Editing a minibinder against a Paenibacillus FeS cluster biogenesis protein

The starting design is a helical minibinder of 93 residues, resting its first two helices against an FeS cluster biogenesis domain-containing protein from Paenibacillus.

The target, possibly one domain of the full protein: MRIEVRDAAERAIINRLGGSGFTLKLVYDSEGCGCAVSGVPQIWVIDPIEPSADNPAAALSPVLILYEKRQEVFFEEQMRLDYDTEKKAFQLKSDQQIYNAGITLLDKRSAAGERR

The starting binder: SNISKLMKENLRVILEAMMGEYKMLKRMGMSKKERERVVEEKARKLLRKVLKKNPGKRAEEVAEQFLQLVKRFMRIGLSDKEARRILEKIINQ

The predicted pose of the binder on its target:
């Protein structure tokens, strides 16, 4: 599974989080995280970690995006992460569908006060 | 008679997704009949993806039992805990 990070998304990530100190994780959220929508993909900002067999990389550059191996069934093999500057939201999509057009980065880092 | 570890893990995450979607559609005011139809169709689509990577008669039998579990969850209102318990019986038999 691969995610192309488009230039607008890379710029938006850098503007919000800087160039380091985080790892991104694609999550298929079945329970809802207070966002009022369940069963759609979300992107978590987590403390830096390396890819593993259970959490492989969907993107290595320009930013590290991990996913859970067991959740790959929910996604296509080729996807793109983009950013809508008018809506100020990330978009995850493929040639066949839009998975989520209103993604906000959910900061799950353990450090208190670490913000987007 | 054993299905792969990956297939077991896939079915666990799919069950959580189907239960979550059913509850979301209910909160949104969708009729029982329509939300059952929507969730069943999505479960069938996901199971086809699982079976592409897990060919064989045993995998097909387990996938059918899984589909019936999802339908039963929606039809008679199984709790999440009971649905998870039944899934573990299905995938470990």
């Amino acid at each position: 599974m691969r995610i192309e990070v488009r230039d607008a998304a890379e710029r938006a990530i850098i503007n919000r989080l800087g160039g380091s100190g985080f790892t991104l994780k694609l999550v298929y959220d079945s329970e809802g995280c207070g966002c009022a929508v369940s069963g759609v993909p979300q992107i978590w900002v987590i403390d830096p970690i390396e890819p593993s067999a259970d959490n492989p990389a969907a993107a290595l550059s320009p930013v590290l995006i991990l996913y859970e191996k067991r959740q790959e069934v929910f996604f296509e093999e080729q996807m793109r992460l983009d950013y809508d500057t008018e809506k100020k939201a990330f978009q995850l999509k493929s040639d066949q569908q839009i998975y989520n057009a209103g993604i906000t980065l959910l900061d799950k880092r353990s450090a208190a006060g670490e913000r987007r | 008679s054993n299905i792969s570890k990956l297939m077991k893990e896939n079915l666990r995450v799919i069950l959580e997704a189907m239960m979550g979607e059913y509850k979301m559609l209910k909160r949104m005011g969708m009729s029982k009949k329509e939300r059952e139809r929507v969730v069943e169709e999505k479960a069938r689509k996901l199971l086809r993806k699982v079976l592409k990577k897990n060919p064989g008669k045993r995998a097909e039998e387990v996938a059918e039992q899984f589909l019936q579990l999802v339908k039963r969850f929606m039809r008679i209102g199984l709790s999440d805990k009971e649905a998870r318990r039944i899934l573990e019986k299905i995938i470990n038999q």

The binder covers the target's helical stretch from Lys69 to Phe74 and reaches Tyr28 on a strand, along with loop residues Ser30, Val37, Ser38 and Phe75. All structures and binding effects here are computed estimates, which only experiments could confirm. Each step edits the incumbent, the best design so far, and is judged against it.

1. The binder's Glu9 lies against the target's Arg70 and forms a salt bridge with it, while Lys42 grazes Tyr28. What do E9Q and K42M do to the interaction? They are predicted to loosen it severely, leaving no reliable bound arrangement. Losing the negative charge beside Arg70 is a plausible cause, but both edits remove a charge and either could be responsible.

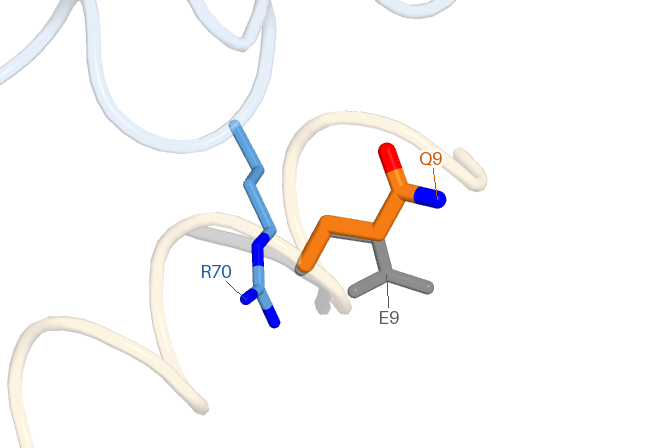
E9Q beside the target's Arg70, with the old side chain in gray, the new one in orange and target residues in blue. Dashes in these pictures mark polar contacts in a single prediction; the text counts only contacts that most of the models share.

2. The binder's Glu16 sits near the target's similarly charged Glu31, and Met24 rests on Val37 and Ser38. What happens to binding with E16R and M24Y? Predicted binding is roughly unchanged, so the incumbent stays. Tyr24 extends the contact to the target's Ala36, but Arg16 meets another like charge in Arg70, and the binder's Ala17 loses touch with Tyr28 and Ser30. Gains and losses may cancel.

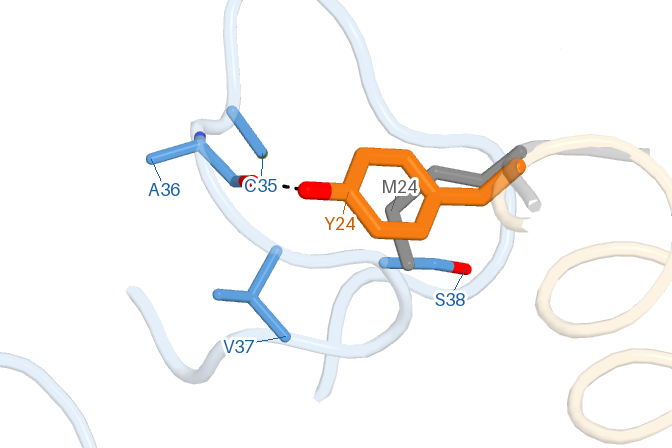
M24Y with target residues Cys35, Ala36, Val37 and Ser38.

3. The binder's Ala17 nestles against the target's Tyr28 and Phe74, its backbone hydrogen-bonded to Ser30, and Lys53 forms a salt bridge with Glu72. Should we worry about A17V with K53H? Yes, binding is predicted to worsen drastically, and the binder can no longer be placed with confidence. Branched valine may crowd the aromatic rings, while a mostly neutral histidine would be a poor partner for Glu72.

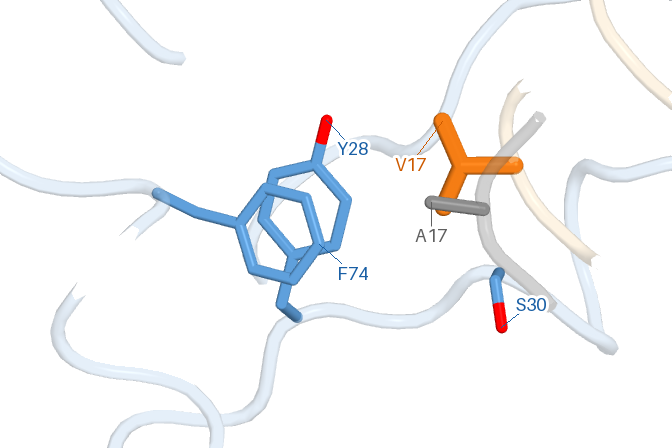
A17V near the target's Tyr28, Ser30 and Phe74.

4. The binder's Ile14 covers the target's Val73 and Phe74. Lys49 leans on Val73 and hydrogen-bonds to the backbone of Val73 and Phe75. How do I14A and K49E affect the interaction? The computed interaction is far looser, with no trustworthy pose. Alanine strips away hydrophobic surface, and glutamate cannot donate hydrogen bonds to backbone carbonyls. Either loss might be enough.

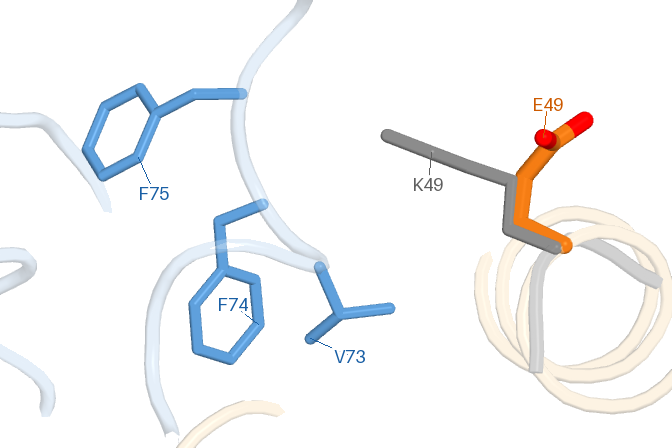
K49E laid onto the earlier design's pose, with the target's Val73, Phe74 and Phe75.

5. With the binder's Ile14 still on the target's Val73 and Phe74, and Lys42 brushing Tyr28, what if we go with I14W and K42R? Predicted binding gets much weaker, and no convincing complex emerges. Tryptophan may be too bulky for the space isoleucine fills, although this pair alone cannot tell us which edit does the harm.

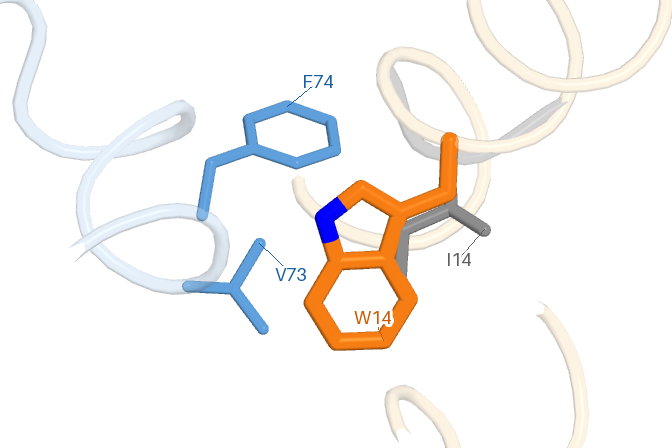
I14W laid onto the earlier design's pose, beside the target's Val73 and Phe74.

6. The binder's Val13 touches the target's Arg70 and Phe74, and Leu46 touches Val73 and Phe74. Could V13A and L46K wreck binding? Yes, the prediction is far worse, and the binder's position becomes uncertain. One edit shrinks a hydrophobic side chain and the other brings a charge to the same nonpolar patch, so both probably undermine the cover over Phe74.

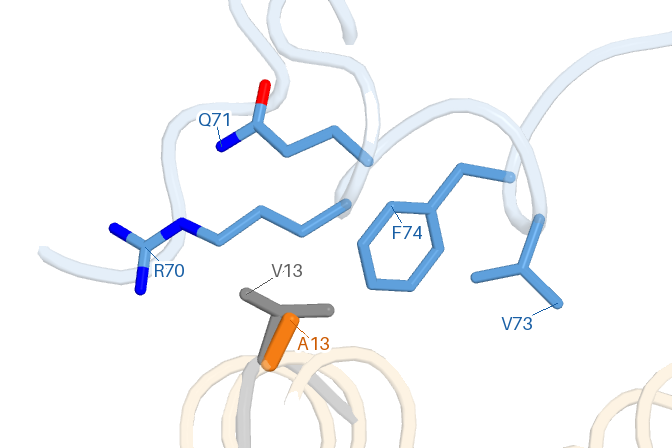
V13A laid onto the earlier design's pose, with the target's Arg70, Gln71, Val73 and Phe74.

7. The binder's Gly20 makes a backbone hydrogen bond to the target's Ser38, while Leu46 spans Val73 and Phe74. What do G20K and L46F do to the interaction? They loosen it in the prediction. Lys20 rests on Ser30 without the Ser38 bond, and Phe46 keeps Phe74 but loses Val73. The binder's Glu21 now meets Ser38, and Ala17 gives up its bond to Ser30. The larger side chains seem to disturb a close fit.

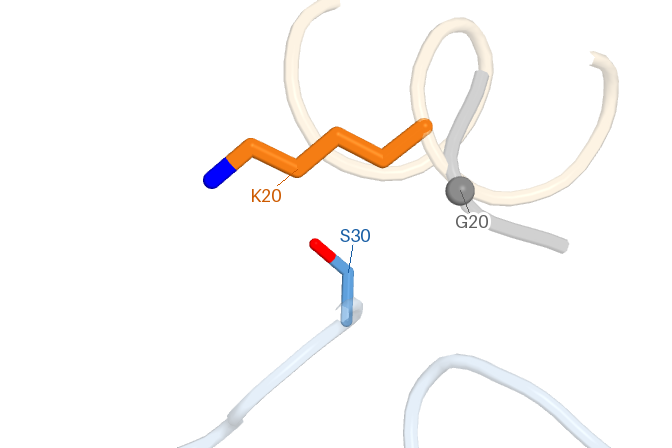
G20K next to the target's Ser30.

8. The binder's Val13 and Ile14 share the target's Phe74, with Val13 also on Arg70 and Ile14 on Val73. What happens to binding with V13F and I14V? It is expected to weaken sharply, with no dependable docking. An aromatic ring may not fit at position 13, and trimming its neighbour need not free space in the right place.

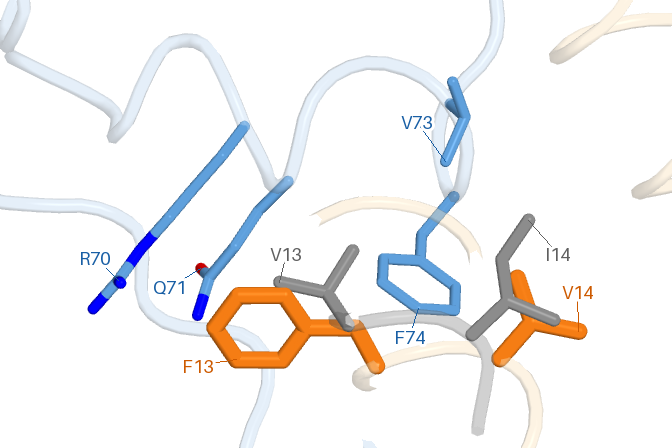
V13F and I14V facing the target's Arg70, Gln71, Val73 and Phe74.

9. The binder's Glu9 has its packing and salt bridge with the target's Arg70, and Asn10 hydrogen-bonds to that arginine's backbone. Should E9D and N10V worry us? No, they are predicted to enhance binding, and this becomes the incumbent. Asp9 still lies against Arg70, without the salt bridge, and Val10 fits against Arg70 and Val73. The binder's Ala17 slips off Tyr28. Added nonpolar contact may outweigh the lost polar bonds, though neither edit is tested alone.

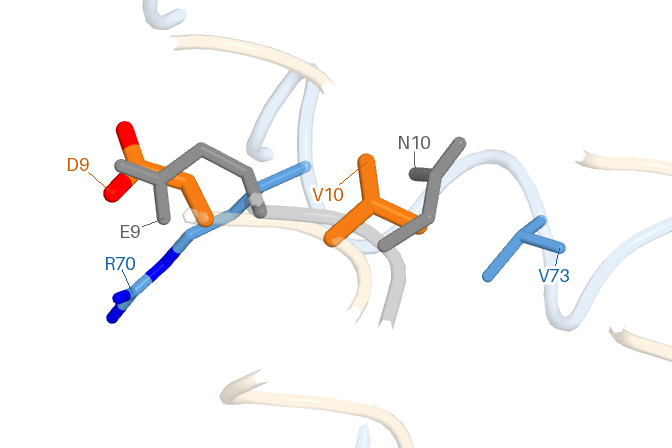
N10V and E9D against the target's Arg70 and Val73.

10. The binder's Lys42 only skims the target's Tyr28 and Ser38, and Ile76, on the third helix, has no lasting target contact. What do K42R and I76E do to the interaction? They tighten the modelled interaction, and both are carried forward. Arg42 hydrogen-bonds to Tyr28, the binder's Leu6 gains contact with Arg70, and Glu76 stays off the interface. Arginine's reach offers a likely explanation, though Glu76 could help indirectly. Tryptophan now looks the likelier culprit in step 5.

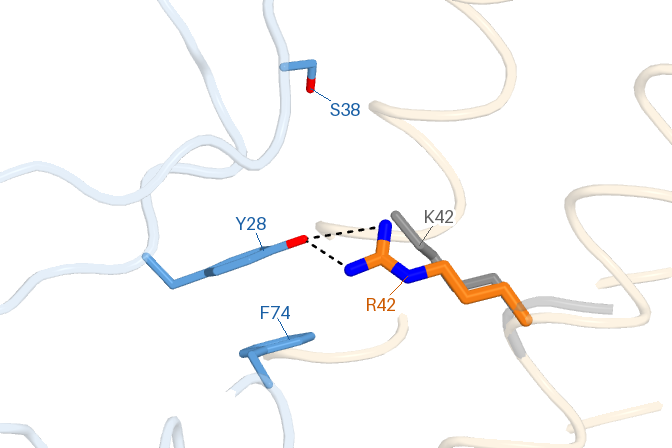
K42R among the target's Tyr28, Ser38 and Phe74.

11. The binder's Ile14 still sits on the target's Val73 and Phe74, while Arg27 makes no steady contact. What happens to binding with I14V and R27S? Very little, by prediction, and the incumbent stays. Val14 lets go of Val73 but keeps Phe74, and Ser27 remains clear of the target. Valine seems adequate here, which points to V13F as the trouble in step 8, although the surrounding design has since changed.

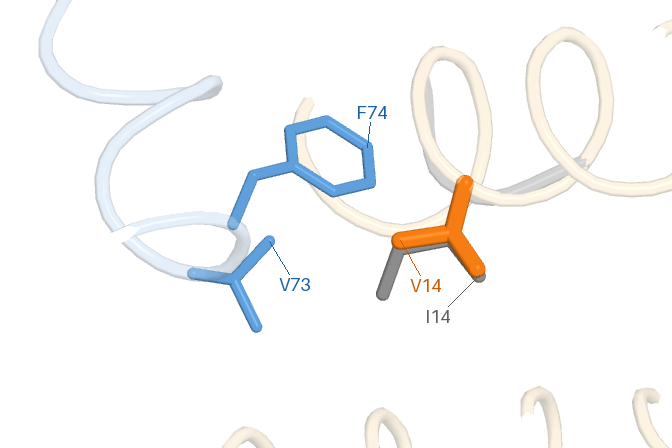
I14V beside the target's Val73 and Phe74.

12. The binder's Glu16 now just brushes the target's Ser30, and Lys49 holds the backbone of Val73 and Phe75. Are E16W and K49R cause for concern? Yes, binding is predicted to worsen. Trp16 hydrogen-bonds to Ser30 and lies against it and Glu31. Arg49 keeps its packing and bond with Val73 but loses the bond to Phe75. Lysine's compact tip may suit this backbone better, and the new tryptophan contacts are no guarantee of a gain.

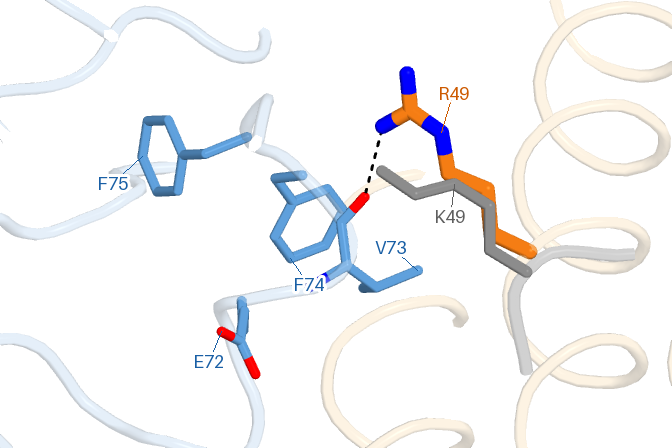
K49R with the target's Glu72, Val73, Phe74 and Phe75.

13. The binder's Glu16 grazes the target's Ser30, while Lys53 pairs with Glu72 near the like charge of Lys69. How does the interaction respond to E16I and K53V? It is predicted to loosen. Ile16 hardly reaches Ser30 and Glu31, and Val53 has no stable target contact. The salt bridge is probably missed, with little gained from a hydrophobic residue at this polar edge.

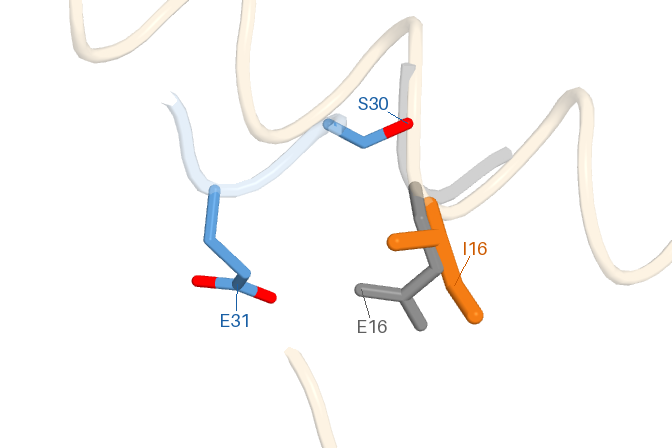
E16I near the target's Ser30 and Glu31.

14. The binder's Asp9 rests on the target's Arg70, and Arg27 has no regular partner there. What becomes of binding with D9Y and R27Y? Computed binding falls steeply, and no credible pose remains. Since position 27 tolerated serine, suspicion falls on replacing the small acid beside Arg70 with a bulky neutral ring, though Tyr27 is not cleared.

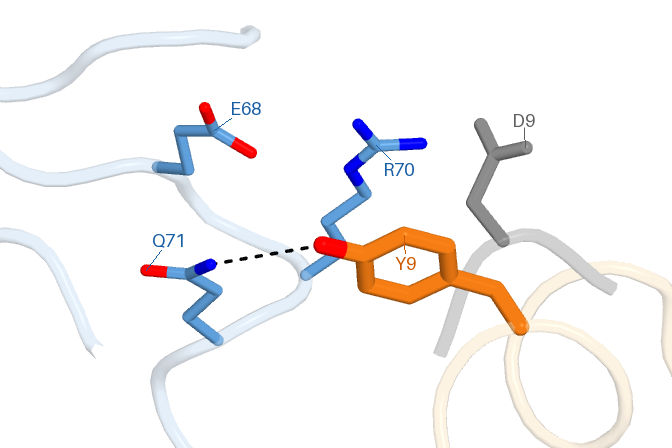
D9Y with the target's Glu68, Arg70 and Gln71.

15. The binder's Leu6 lies along the target's Lys69 and Arg70, and Glu16 lightly touches Ser30. Might L6K and E16L damage binding? Yes, it is expected to weaken. Lys6 has no persistent target contact, and Leu16 only skims Ser30 and Glu31. Leucine at position 6 can cover the hydrocarbon stems of those basic side chains, whereas lysine is probably repelled by their tips.

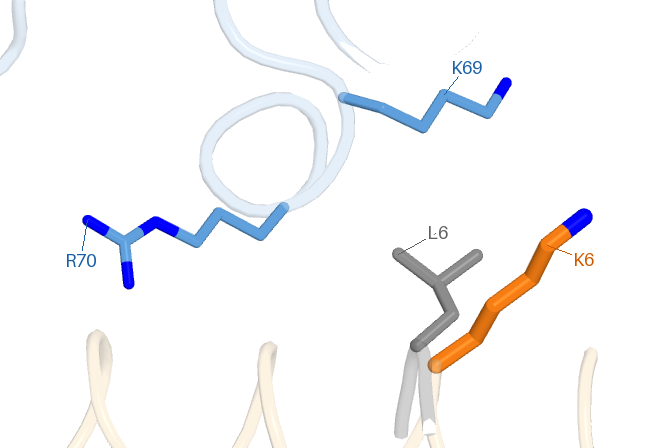
L6K next to the target's Lys69 and Arg70.

16. The binder's Leu46 covers the target's Val73 and Phe74, and Lys53 bridges to Glu72 close to Lys69. What do L46H and K53R do to the interaction? They loosen the predicted interaction. Arg53 keeps both the salt bridge and the nearby like charge, while His46 touches Phe74 alone. That makes position 46 the likelier cause, with Val73 lost just as it was with phenylalanine.

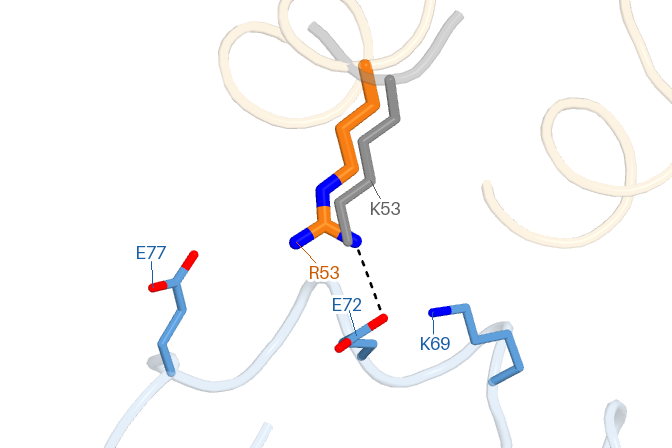
K53R among the target's Lys69, Glu72 and Glu77.

17. The binder's Ala17 sits on the target's Phe74, and Arg42 hydrogen-bonds to Tyr28. What happens to binding with A17Q and R42W? It gets far weaker in the prediction. Gln17 touches Tyr28 as well as Phe74, but Trp42 merely brushes Tyr28, Ser38 and Gly39, and the binder's Leu6 leaves Arg70. The lost hydrogen bond and crowding at position 17 may both contribute.

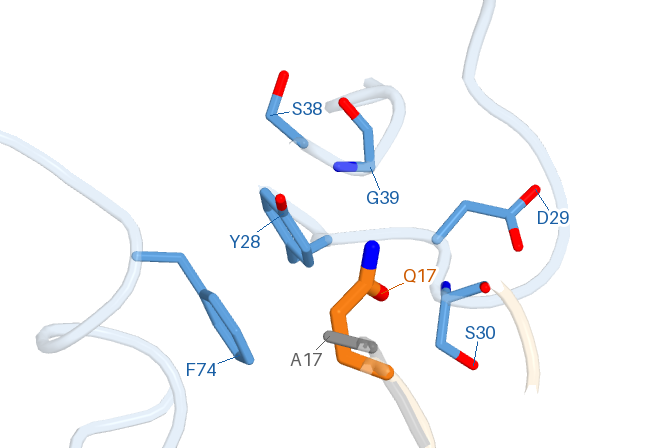
A17Q surrounded by the target's Tyr28, Asp29, Ser30, Ser38, Gly39 and Phe74.

18. With the binder's Asp9 against the target's Arg70 and Arg27 making no steady contact, should we fear D9T and R27L? Yes, predicted binding is far worse. Thr9 scarcely meets Arg70, and Leu27 stays off the target. Elsewhere in the binder, Leu6 loses Arg70 and Ile14 loses Phe74. As with glutamine and tyrosine, removing the acid at position 9 may unsettle the first helix, though each came with another edit.

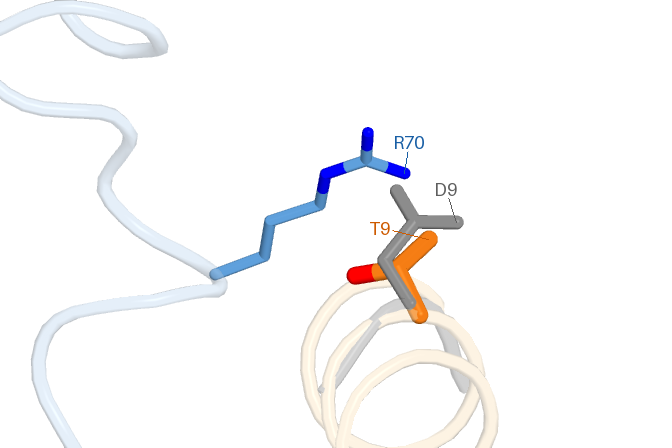
D9T beside the target's Arg70.

The best design overall is the incumbent from step 10, carrying E9D, N10V, K42R and I76E. It is predicted to bind far better than the start, with a confidently modelled interface.

Its sequence: SNISKLMKDVLRVILEAMMGEYKMLKRMGMSKKERERVVEERARKLLRKVLKKNPGKRAEEVAEQFLQLVKRFMREGLSDKEARRILEKIINQ

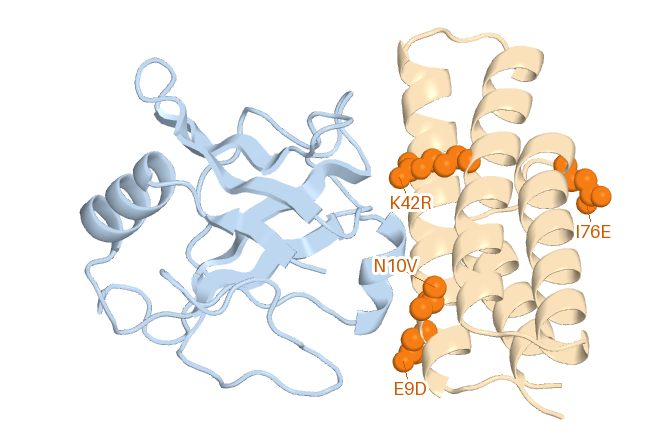
The whole final complex, with the target in pale blue, the binder in pale orange and side chains that differ from the start as orange spheres.

So what does this target want? The predictions favor a close aliphatic cover over its Val73 and Phe74, supplied by the binder's Val10, Val13, Ile14 and Leu46, with a small Ala17 alongside. Valine appears acceptable at position 14. At the target's Arg70, they favor an acid at binder position 9, even without a salt bridge, and nonpolar contact from Leu6 and Val10.

Around this core, they favor the binder's Arg42 bonding to the target's Tyr28, Lys49 bonding to the backbone of Val73 and Phe75, and a positive residue at 53 facing Glu72. The binder's Met24 covers Val37 and Ser38, where tyrosine also seems tolerable.

The predictions discourage aromatic rings at binder positions 13, 14 and 46, alanine at 13 or 14, larger residues at 17 or 20, neutral residues at 9 and positive charge at 6. Designs with a hydrophobic residue at 16 also fare worse. Because every edit came with a partner, each of these preferences remains an inference.